# Tuning an antibody Fv against a Flavobacterium YchJ-like protein

The target was a YchJ-like middle NTF2-like domain-containing protein from Flavobacterium, or possibly one domain of it: MEKSRLMENKCFCDTGLLFKDCCGLYLEGNQKAPSALALMRSRYSAYATHNADYLLETTYIAERKYYSKSEILKWATSNRWQKLEILSFTESTVEFKAYFLNAENKPQTHYEFSTFKFENGAWFYVDGKFE

The starting Fv: VH: EVQLVESGGGLVKPGGSLRLSCAASGFTIDDYHTHWVRQTPEKRLEWVATITRYSGRTYFPDSVKGRFTISRDNAKNSLYLQMNSLRAEDTAVYYCARDGDPLEEDAENGMVVWGQGTTVTVSS VL: DIVMTQTPLSLSVTPGQPASISCKSSQRLQFGEDYNLLNWYLQKPGQSPQLLIYYASNRASGVPDRFSGSGSGTDFTLKISRVEAEDVGVYYCMQNLQASYTFGGGTKVEIK

Predicted structure:
Amino acid sequence: MEKSRLMENKCFCDTGLLFKDCCGLYLEGNQKAPSALALMRSRYSAYATHNADYLLETTYIAERKYYSKSEILKWATSNRWQKLEILSFTESTVEFKAYFLNAENKPQTHYEFSTFKFENGAWFYVDGKFE
Amino acid sequence: EVQLVESGGGLVKPGGSLRLSCAASGFTIDDYHTHWVRQTPEKRLEWVATITRYSGRTYFPDSVKGRFTISRDNAKNSLYLQMNSLRAEDTAVYYCARDGDPLEEDAENGMVVWGQGTTVTVSS
Amino acid sequence: DIVMTQTPLSLSVTPGQPASISCKSSQRLQFGEDYNLLNWYLQKPGQSPQLLIYYASNRASGVPDRFSGSGSGTDFTLKISRVEAEDVGVYYCMQNLQASYTFGGGTKVEIK
């Protein structure tokens, strides 16, 4: 679907805002995410929109070497992203569940407790613990 | 008192298998990226395996891919290298190594803590 | 793989004199403006490698200030302002940009 139609849709991150007024601001490069929570929501939307470059660029430098663009893109495109649920957050952490349908069209839930770092005027994803 | 102690080295024939162990103390093994690095008789250093903290994703160079596996046992606070189909060129001193903690303010990057090494000799 | 080339292969130094070791990479190790993903290690006789320098120029904990790293992109240098007896060993550079992580061939430093 065209980029302009996407911008008028509700944001994938379930804030209830239009994509253009929410994660679209960050994914299009117009602004940096102002908080760990905003960054986490924008990264979820990046999975839903298959934006592997944004996912790499927002990963902390010390951790980036463990990811490849092609592997990120394969995971993003193989799954149908359904819902994001924020369980708790602090200034530098976010606990959430992401709901998706896998390649076999079966419902899956990804739980994560994610840690973020603010450096050089921007927030970065460091890593997360899963269940 | 952060330490890594390797064991399990020895003499093995080509085509054989060997399992190396690395016992960690002073930190929780699962909280850090950890690696195996080998030093050949010519004193070259070669990276051979990585396992990532938490998720446990594994990475290997082509020279050992398919023959070596890396794992950890959080209950024993230990890292392992399973080596199969060993070749003469696998002869080396094997070190385990741990990365720095990226959440620390002045975090050192890369392989920060090294064990003492264990010797593997592959010879007929 | 990123090839790391060290020169010289060996270096014999009078105590108290400076030493300089070069490391060149086959690809740029610079990430953004601020990060050069190049480490230096020292392996003293009978010991395992120890970290000296990370991010090309940051001294690791406990490393004396006579050790300094510099360079960017593909050309890096380790300098020892005044070599001491305890500095003997083999020095290795390593690129920390991407797996497969690769080391230079080493530079042996001896006291003459």

The site combined a helical patch of the target (I61, A62, E63, K65 and Y66, next to loop residue Y60) with a strand surface (T115, K117, E119 and V126 through F130).

Binder residues are tagged HC or LC for heavy or light chain, and numbering is sequential along each chain. Each mutant was built on, and compared with, the best design so far, called the incumbent. All structures and outcomes here were predicted by a model, and none was verified by measurement.

## 1. HC R53->H + HC N109->V

HC R53, in CDR-H2, formed a salt bridge with target D127, while HC N109, in CDR-H3, grazed target A62. With both changes, predicted affinity fell sharply. The model found no reliable binding pose. Losing the salt bridge was a plausible cause, but neither change was tested alone.

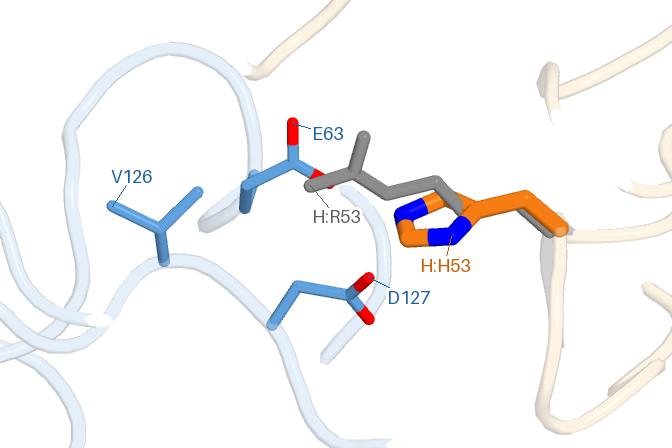
HC R53->H near target E63, V126 and D127, with the old side chain gray, the new one orange and target residues blue. In every panel, a dashed line is a polar contact in that particular model; some don't hold up in repeat predictions, and the text doesn't count them.

## 2. LC Y55->M

This CDR-L2 tyrosine only brushed target I61 and A62. In silico, the change lowered affinity. Methionine rested against target I61, and HC N109 settled onto target A62, so the contacts did not explain the loss.

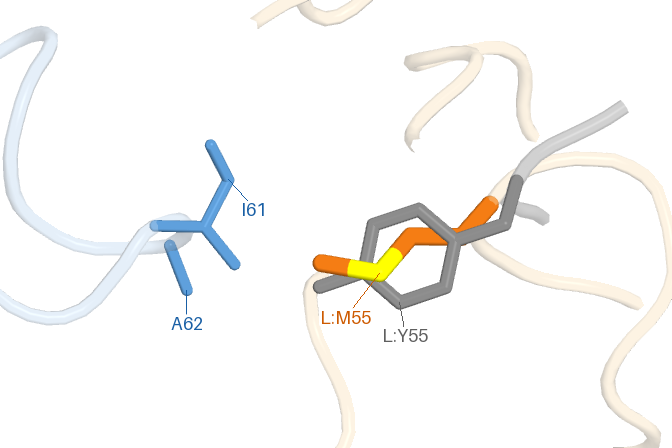
LC Y55->M beside target I61 and A62.

## 3. LC F31->A

LC F31, in CDR-L1, lay against target I61 and R64. In the alanine variant, modelled binding was much stronger than in the incumbent, and the change was carried forward. Alanine kept the contact with target I61 and gave up target R64. The ring may have crowded this edge of the helix, where a methyl group was enough.

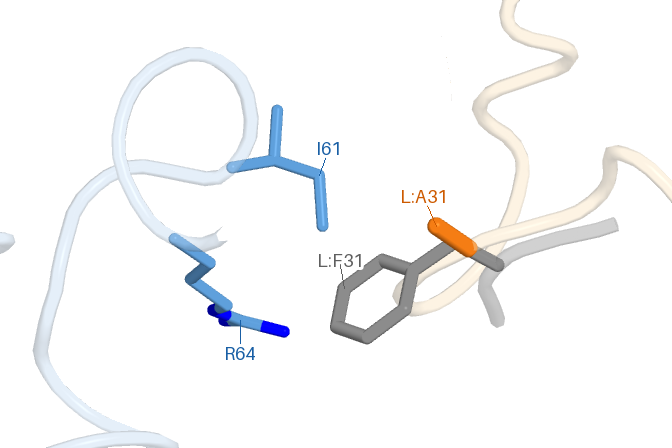
LC F31->A beside target I61 and R64.

## 4. HC P102->W

This CDR-H3 proline touched target V126 and hydrogen-bonded through its backbone to target K117. The predicted effect of tryptophan was weaker binding. It spread across target T115, V126 and D127 but lost the backbone bond. Target E63 also traded packing with HC H33 for a salt bridge to HC R53. Proline's rigidity probably held the loop in a shape worth more than the added surface.

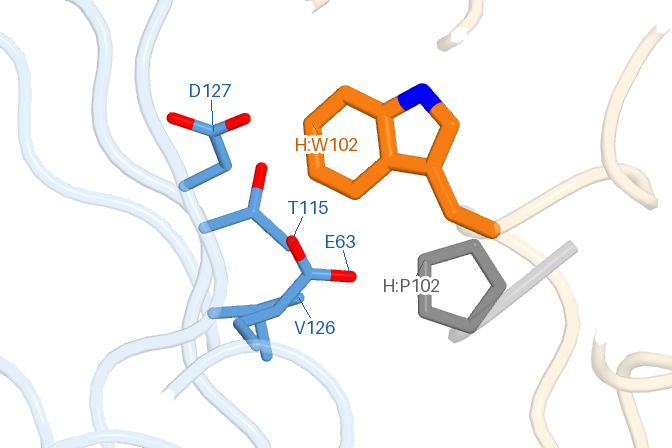
HC P102->W among target E63, T115, V126 and D127.

## 5. HC H33->W

HC H33, in CDR-H1, hydrogen-bonded to target E63 and nestled against target E63 and Y66. The model flagged a possible large loss of affinity. No trustworthy pose emerged, so new contacts could not be read. Presumably the larger indole could not reproduce histidine's close polar fit.

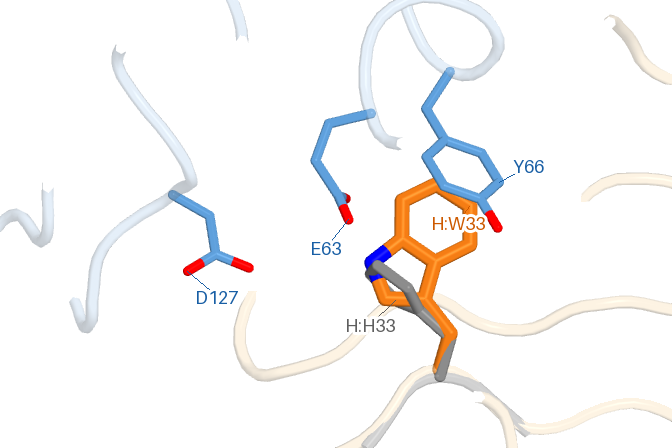
HC H33->W laid onto the earlier design's pose, with target E63, Y66 and D127.

## 6. HC Y54->Q + LC Q98->E

HC Y54, in CDR-H2, covered target G128 and K129, and LC Q98, in CDR-L3, just reached target K65. For the binder carrying both changes, predicted association was favored, making it the new incumbent.

Both new side chains only skimmed the target. LC A99 gained contact with target Y66, while HC S55 left target F130. Glutamate may have attracted target K65 from a distance, though this mutant could not separate the two changes.

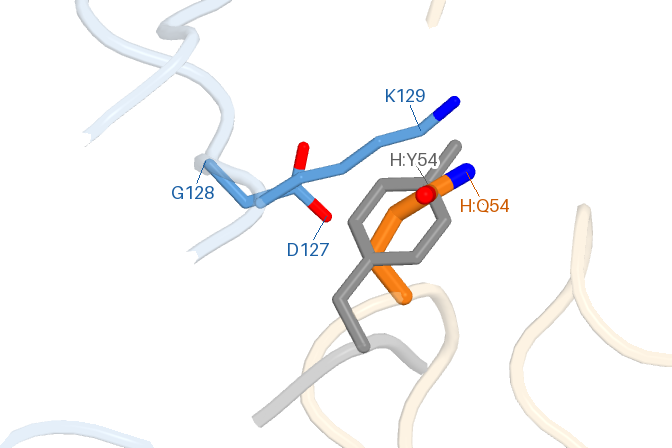
HC Y54->Q beside target D127, G128 and K129.

## 7. LC Y35->M

This CDR-L1 tyrosine leaned on target I61 and hydrogen-bonded to target E119. With methionine, computed affinity stayed about where it was, and the incumbent stood. The packing survived without the hydrogen bond, suggesting that the bond added little.

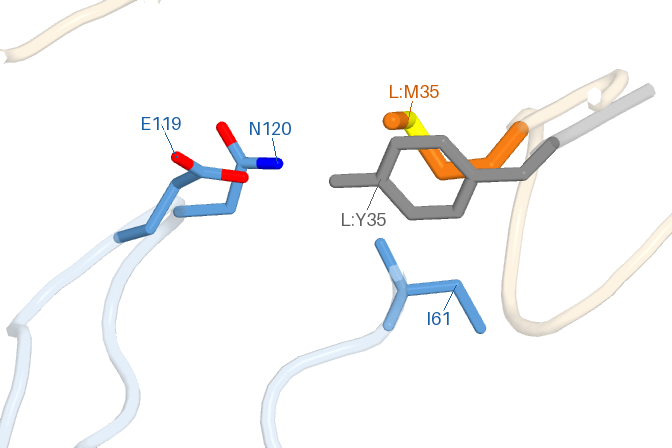
LC Y35->M with target I61, E119 and N120.

## 8. HC E104->Q + LC L97->Y

HC E104, in CDR-H3, made a backbone hydrogen bond to target K117, and LC L97, in CDR-L3, hardly touched target K65. In silico, the pair left affinity essentially unaltered. Both contacts persisted, probably because neither depended much on the side chain.

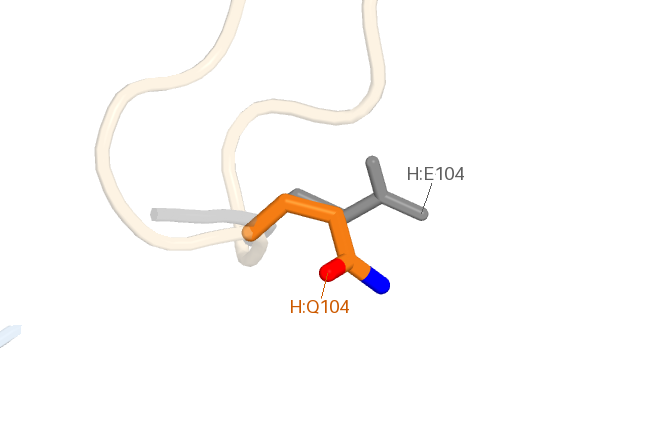
HC E104->Q, with no target residue close enough to draw.

## 9. HC E104->A + LC N96->D

HC E104 held target K117 through its backbone, while LC N96, in CDR-L3, now only grazed target K65. In this variant, modelled binding was about as strong as in the incumbent. Alanine retained the backbone bond, and aspartate formed a salt bridge with target K65. The cost of stripping water from the charges may have offset that bridge, or the two changes may have cancelled.

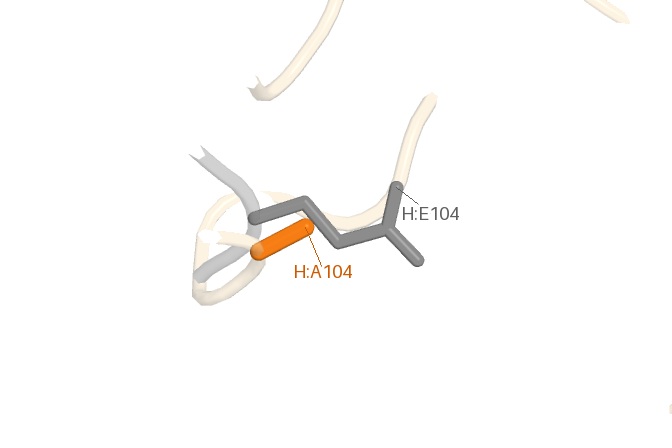
HC E104->A, with no target residue within drawing range.

## 10. LC Y101->F

This CDR-L3 tyrosine lay along target K65 and hydrogen-bonded to target Y66. The predicted effect was neither stronger nor weaker binding. Phenylalanine touched both residues, and LC A99 lost target Y66. New hydrogen bonds from HC N109 and LC N96 to target K65 perhaps made up for the missing hydroxyl.

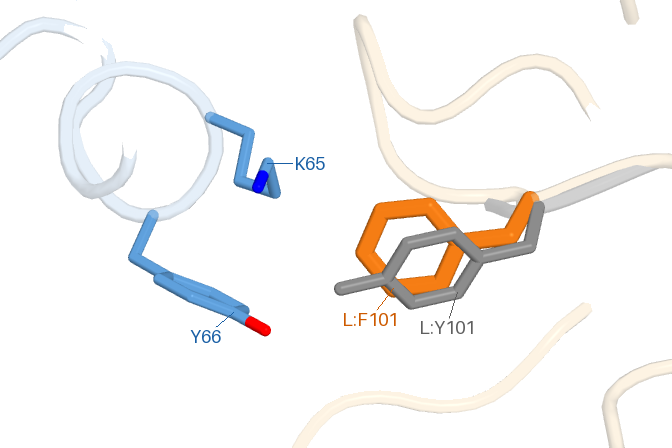
LC Y101->F beside target K65 and Y66.

## 11. HC T52->L + HC G100->D

HC T52, in CDR-H2, sat against target Y66, whereas HC G100, in CDR-H3, made no lasting contact. The model flagged the pair as possibly neutral for affinity. Leucine took over the packing and aspartate found no steady partner, so the interface apparently gained nothing.

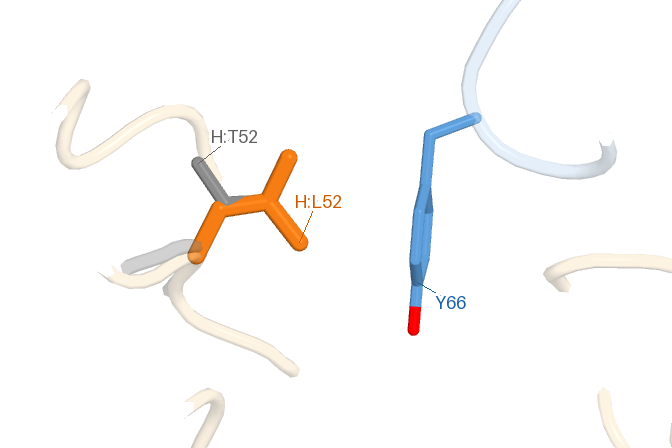
HC T52->L beside target Y66.

## 12. LC L37->F

LC L37, in CDR-L1, had no consistent contact with the target. For the binder carrying phenylalanine, computed association was favored over the incumbent, which it replaced. The ring reached target I61 and A62, and LC Y35 gained a hydrogen bond to target Y60. The larger side chain probably filled a hydrophobic gap that leucine had left open.

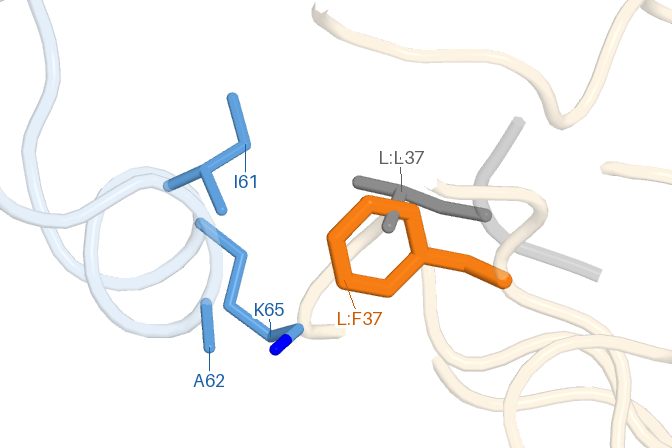
LC L37->F with target I61, A62 and K65.

## 13. HC Q54->Y

HC Q54 now rested on target D127 and K129, and this change restored the starting residue. With tyrosine back, predicted affinity hardly moved, so glutamine stayed. The ring covered target D127, G128 and K129. The tie hinted that LC Q98->E had driven the gain in mutant 6, although the background had since changed.

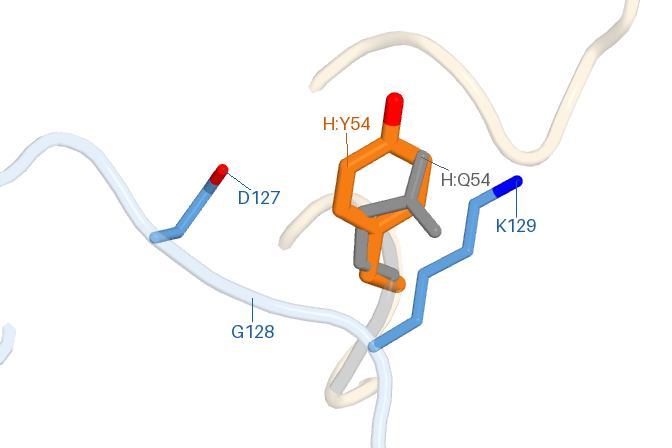
HC Q54->Y beside target D127, G128 and K129.

## 14. HC H33->L

HC H33 still hydrogen-bonded to target E63 and touched target Y66. In silico, leucine lowered affinity drastically. It kept the packing on target Y66 but had no donor to offer the carboxylate. Together with the tryptophan result, this suggested a need for a compact, well-placed hydrogen-bond donor.

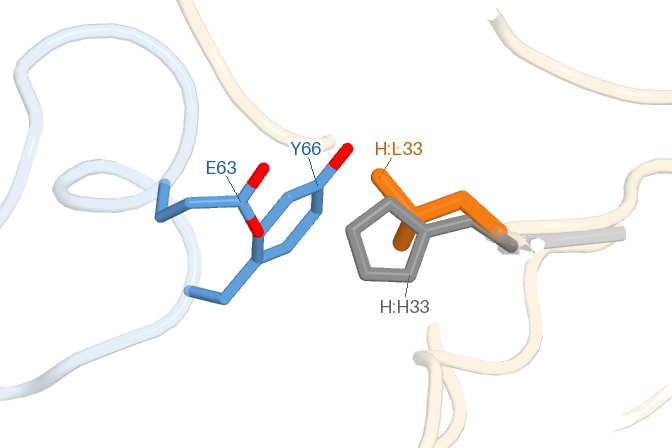
HC H33->L beside target E63 and Y66.

## 15. LC Y101->R

LC Y101 pressed against target K65 and hydrogen-bonded to target Y66. In the arginine variant, predicted binding roughly matched the incumbent's. Arginine kept the hydrogen bond but brought positive charge near target K65. HC P102 lost its contact with target V126, and LC Y35 its bond to target Y60. The contacts did not explain why this was tolerated.

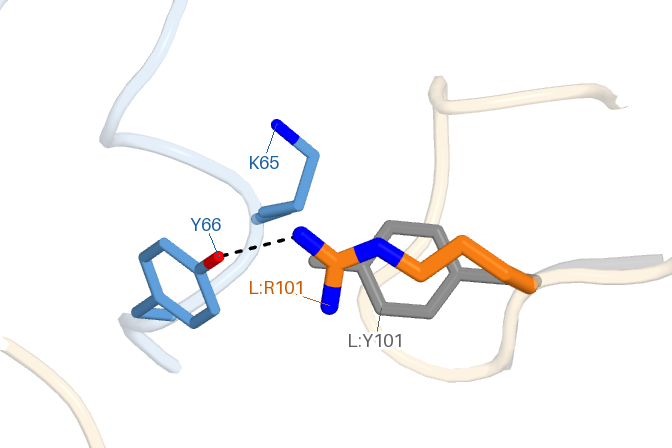
LC Y101->R beside target K65 and Y66.

## 16. HC Y59->F + LC L97->D

HC Y59, in CDR-H2, lay against target Y66 and hydrogen-bonded to its backbone, while LC L97 skimmed target K65. The expected effect on binding was close to nil. Phenylalanine kept only the packing, and aspartate remained marginal to target K65. LC Y35 lost target Y60, and LC F37 lost target I61. Either these losses were cheap, or the negative charge near the lysine compensated.

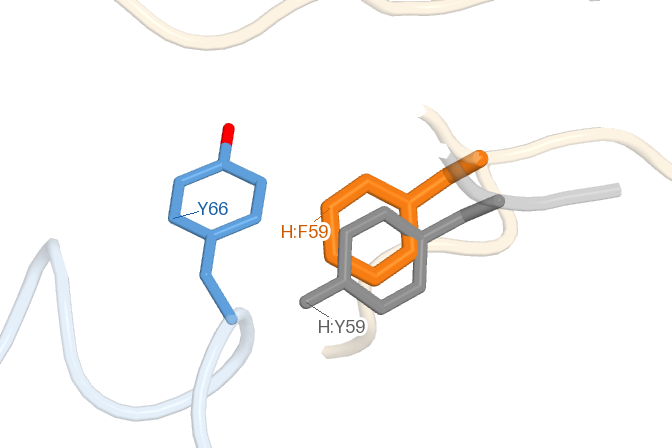
HC Y59->F beside target Y66.

## 17. HC P102->L + LC F37->Y

HC P102 engaged target K117 and V126, and LC F37 covered target I61 and A62. The model flagged a possible loss of affinity, and the incumbent stayed.

Leucine kept both of proline's contacts, including the backbone bond, and added target E63. Tyrosine held only target A62, and LC Y35 lost its bond to target Y60. A looser CDR-H3 or a hydroxyl on a hydrophobic patch could each have been responsible.

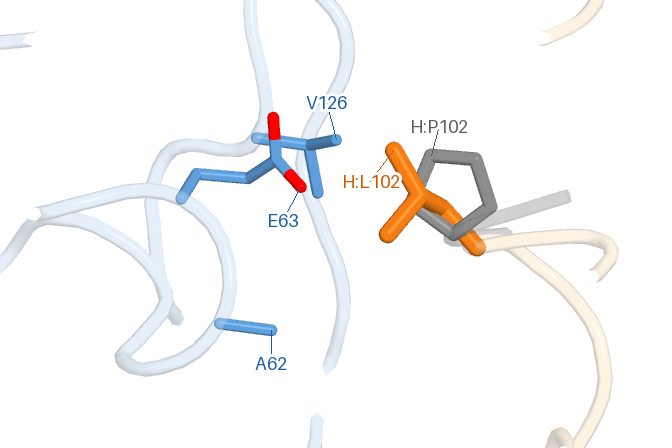
HC P102->L with target A62, E63 and V126.

## The best design and what the target wanted

The top-ranked design was mutant 12: VH: EVQLVESGGGLVKPGGSLRLSCAASGFTIDDYHTHWVRQTPEKRLEWVATITRQSGRTYFPDSVKGRFTISRDNAKNSLYLQMNSLRAEDTAVYYCARDGDPLEEDAENGMVVWGQGTTVTVSS VL: DIVMTQTPLSLSVTPGQPASISCKSSQRLQAGEDYNFLNWYLQKPGQSPQLLIYYASNRASGVPDRFSGSGSGTDFTLKISRVEAEDVGVYYCMQNLEASYTFGGGTKVEIK

It carried HC Y54->Q + LC F31->A + LC L37->F + LC Q98->E. Its predicted binding was far better than the starting Fv's, and its interface was modelled with confidence.

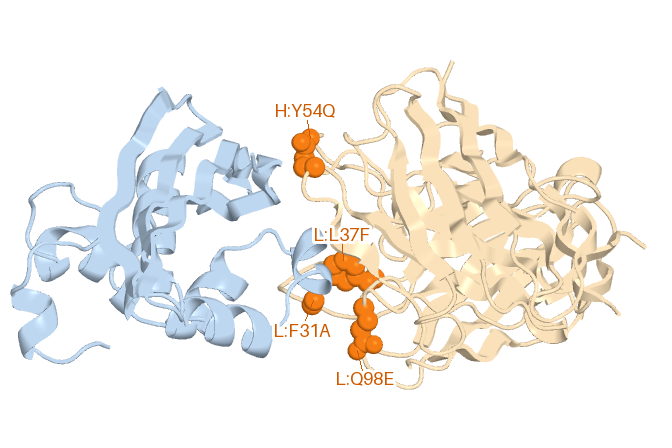
The whole final complex, with the target pale blue, the binder pale orange and side chains that differ from the start as orange spheres.

On the helical patch, the predictions favored histidine at HC 33 to hydrogen-bond with target E63. Around target I61 and A62, they favored a small residue at LC 31 and a nonpolar aromatic at LC 37. HC T52, HC Y59 and LC Y101 surrounded target Y66 and tolerated the replacements tried, all of which kept contact with it. An acid at LC 98 may have helped, but mutants with further acids near target K65 brought no predicted gain.

On the strands, the predictions favored proline at HC 102, with the CDR-H3 backbone bonded to target K117. HC L103, never varied, supplied hydrophobic contact with target T115 and V126. Arginine at HC 53 looked worth keeping opposite target D127, on the evidence of one double mutant, while HC 54 and HC 104 were permissive. The main things to avoid were a bulky or purely hydrophobic replacement for HC H33, a large ring at LC 31, and trading the HC 102 proline for more surface.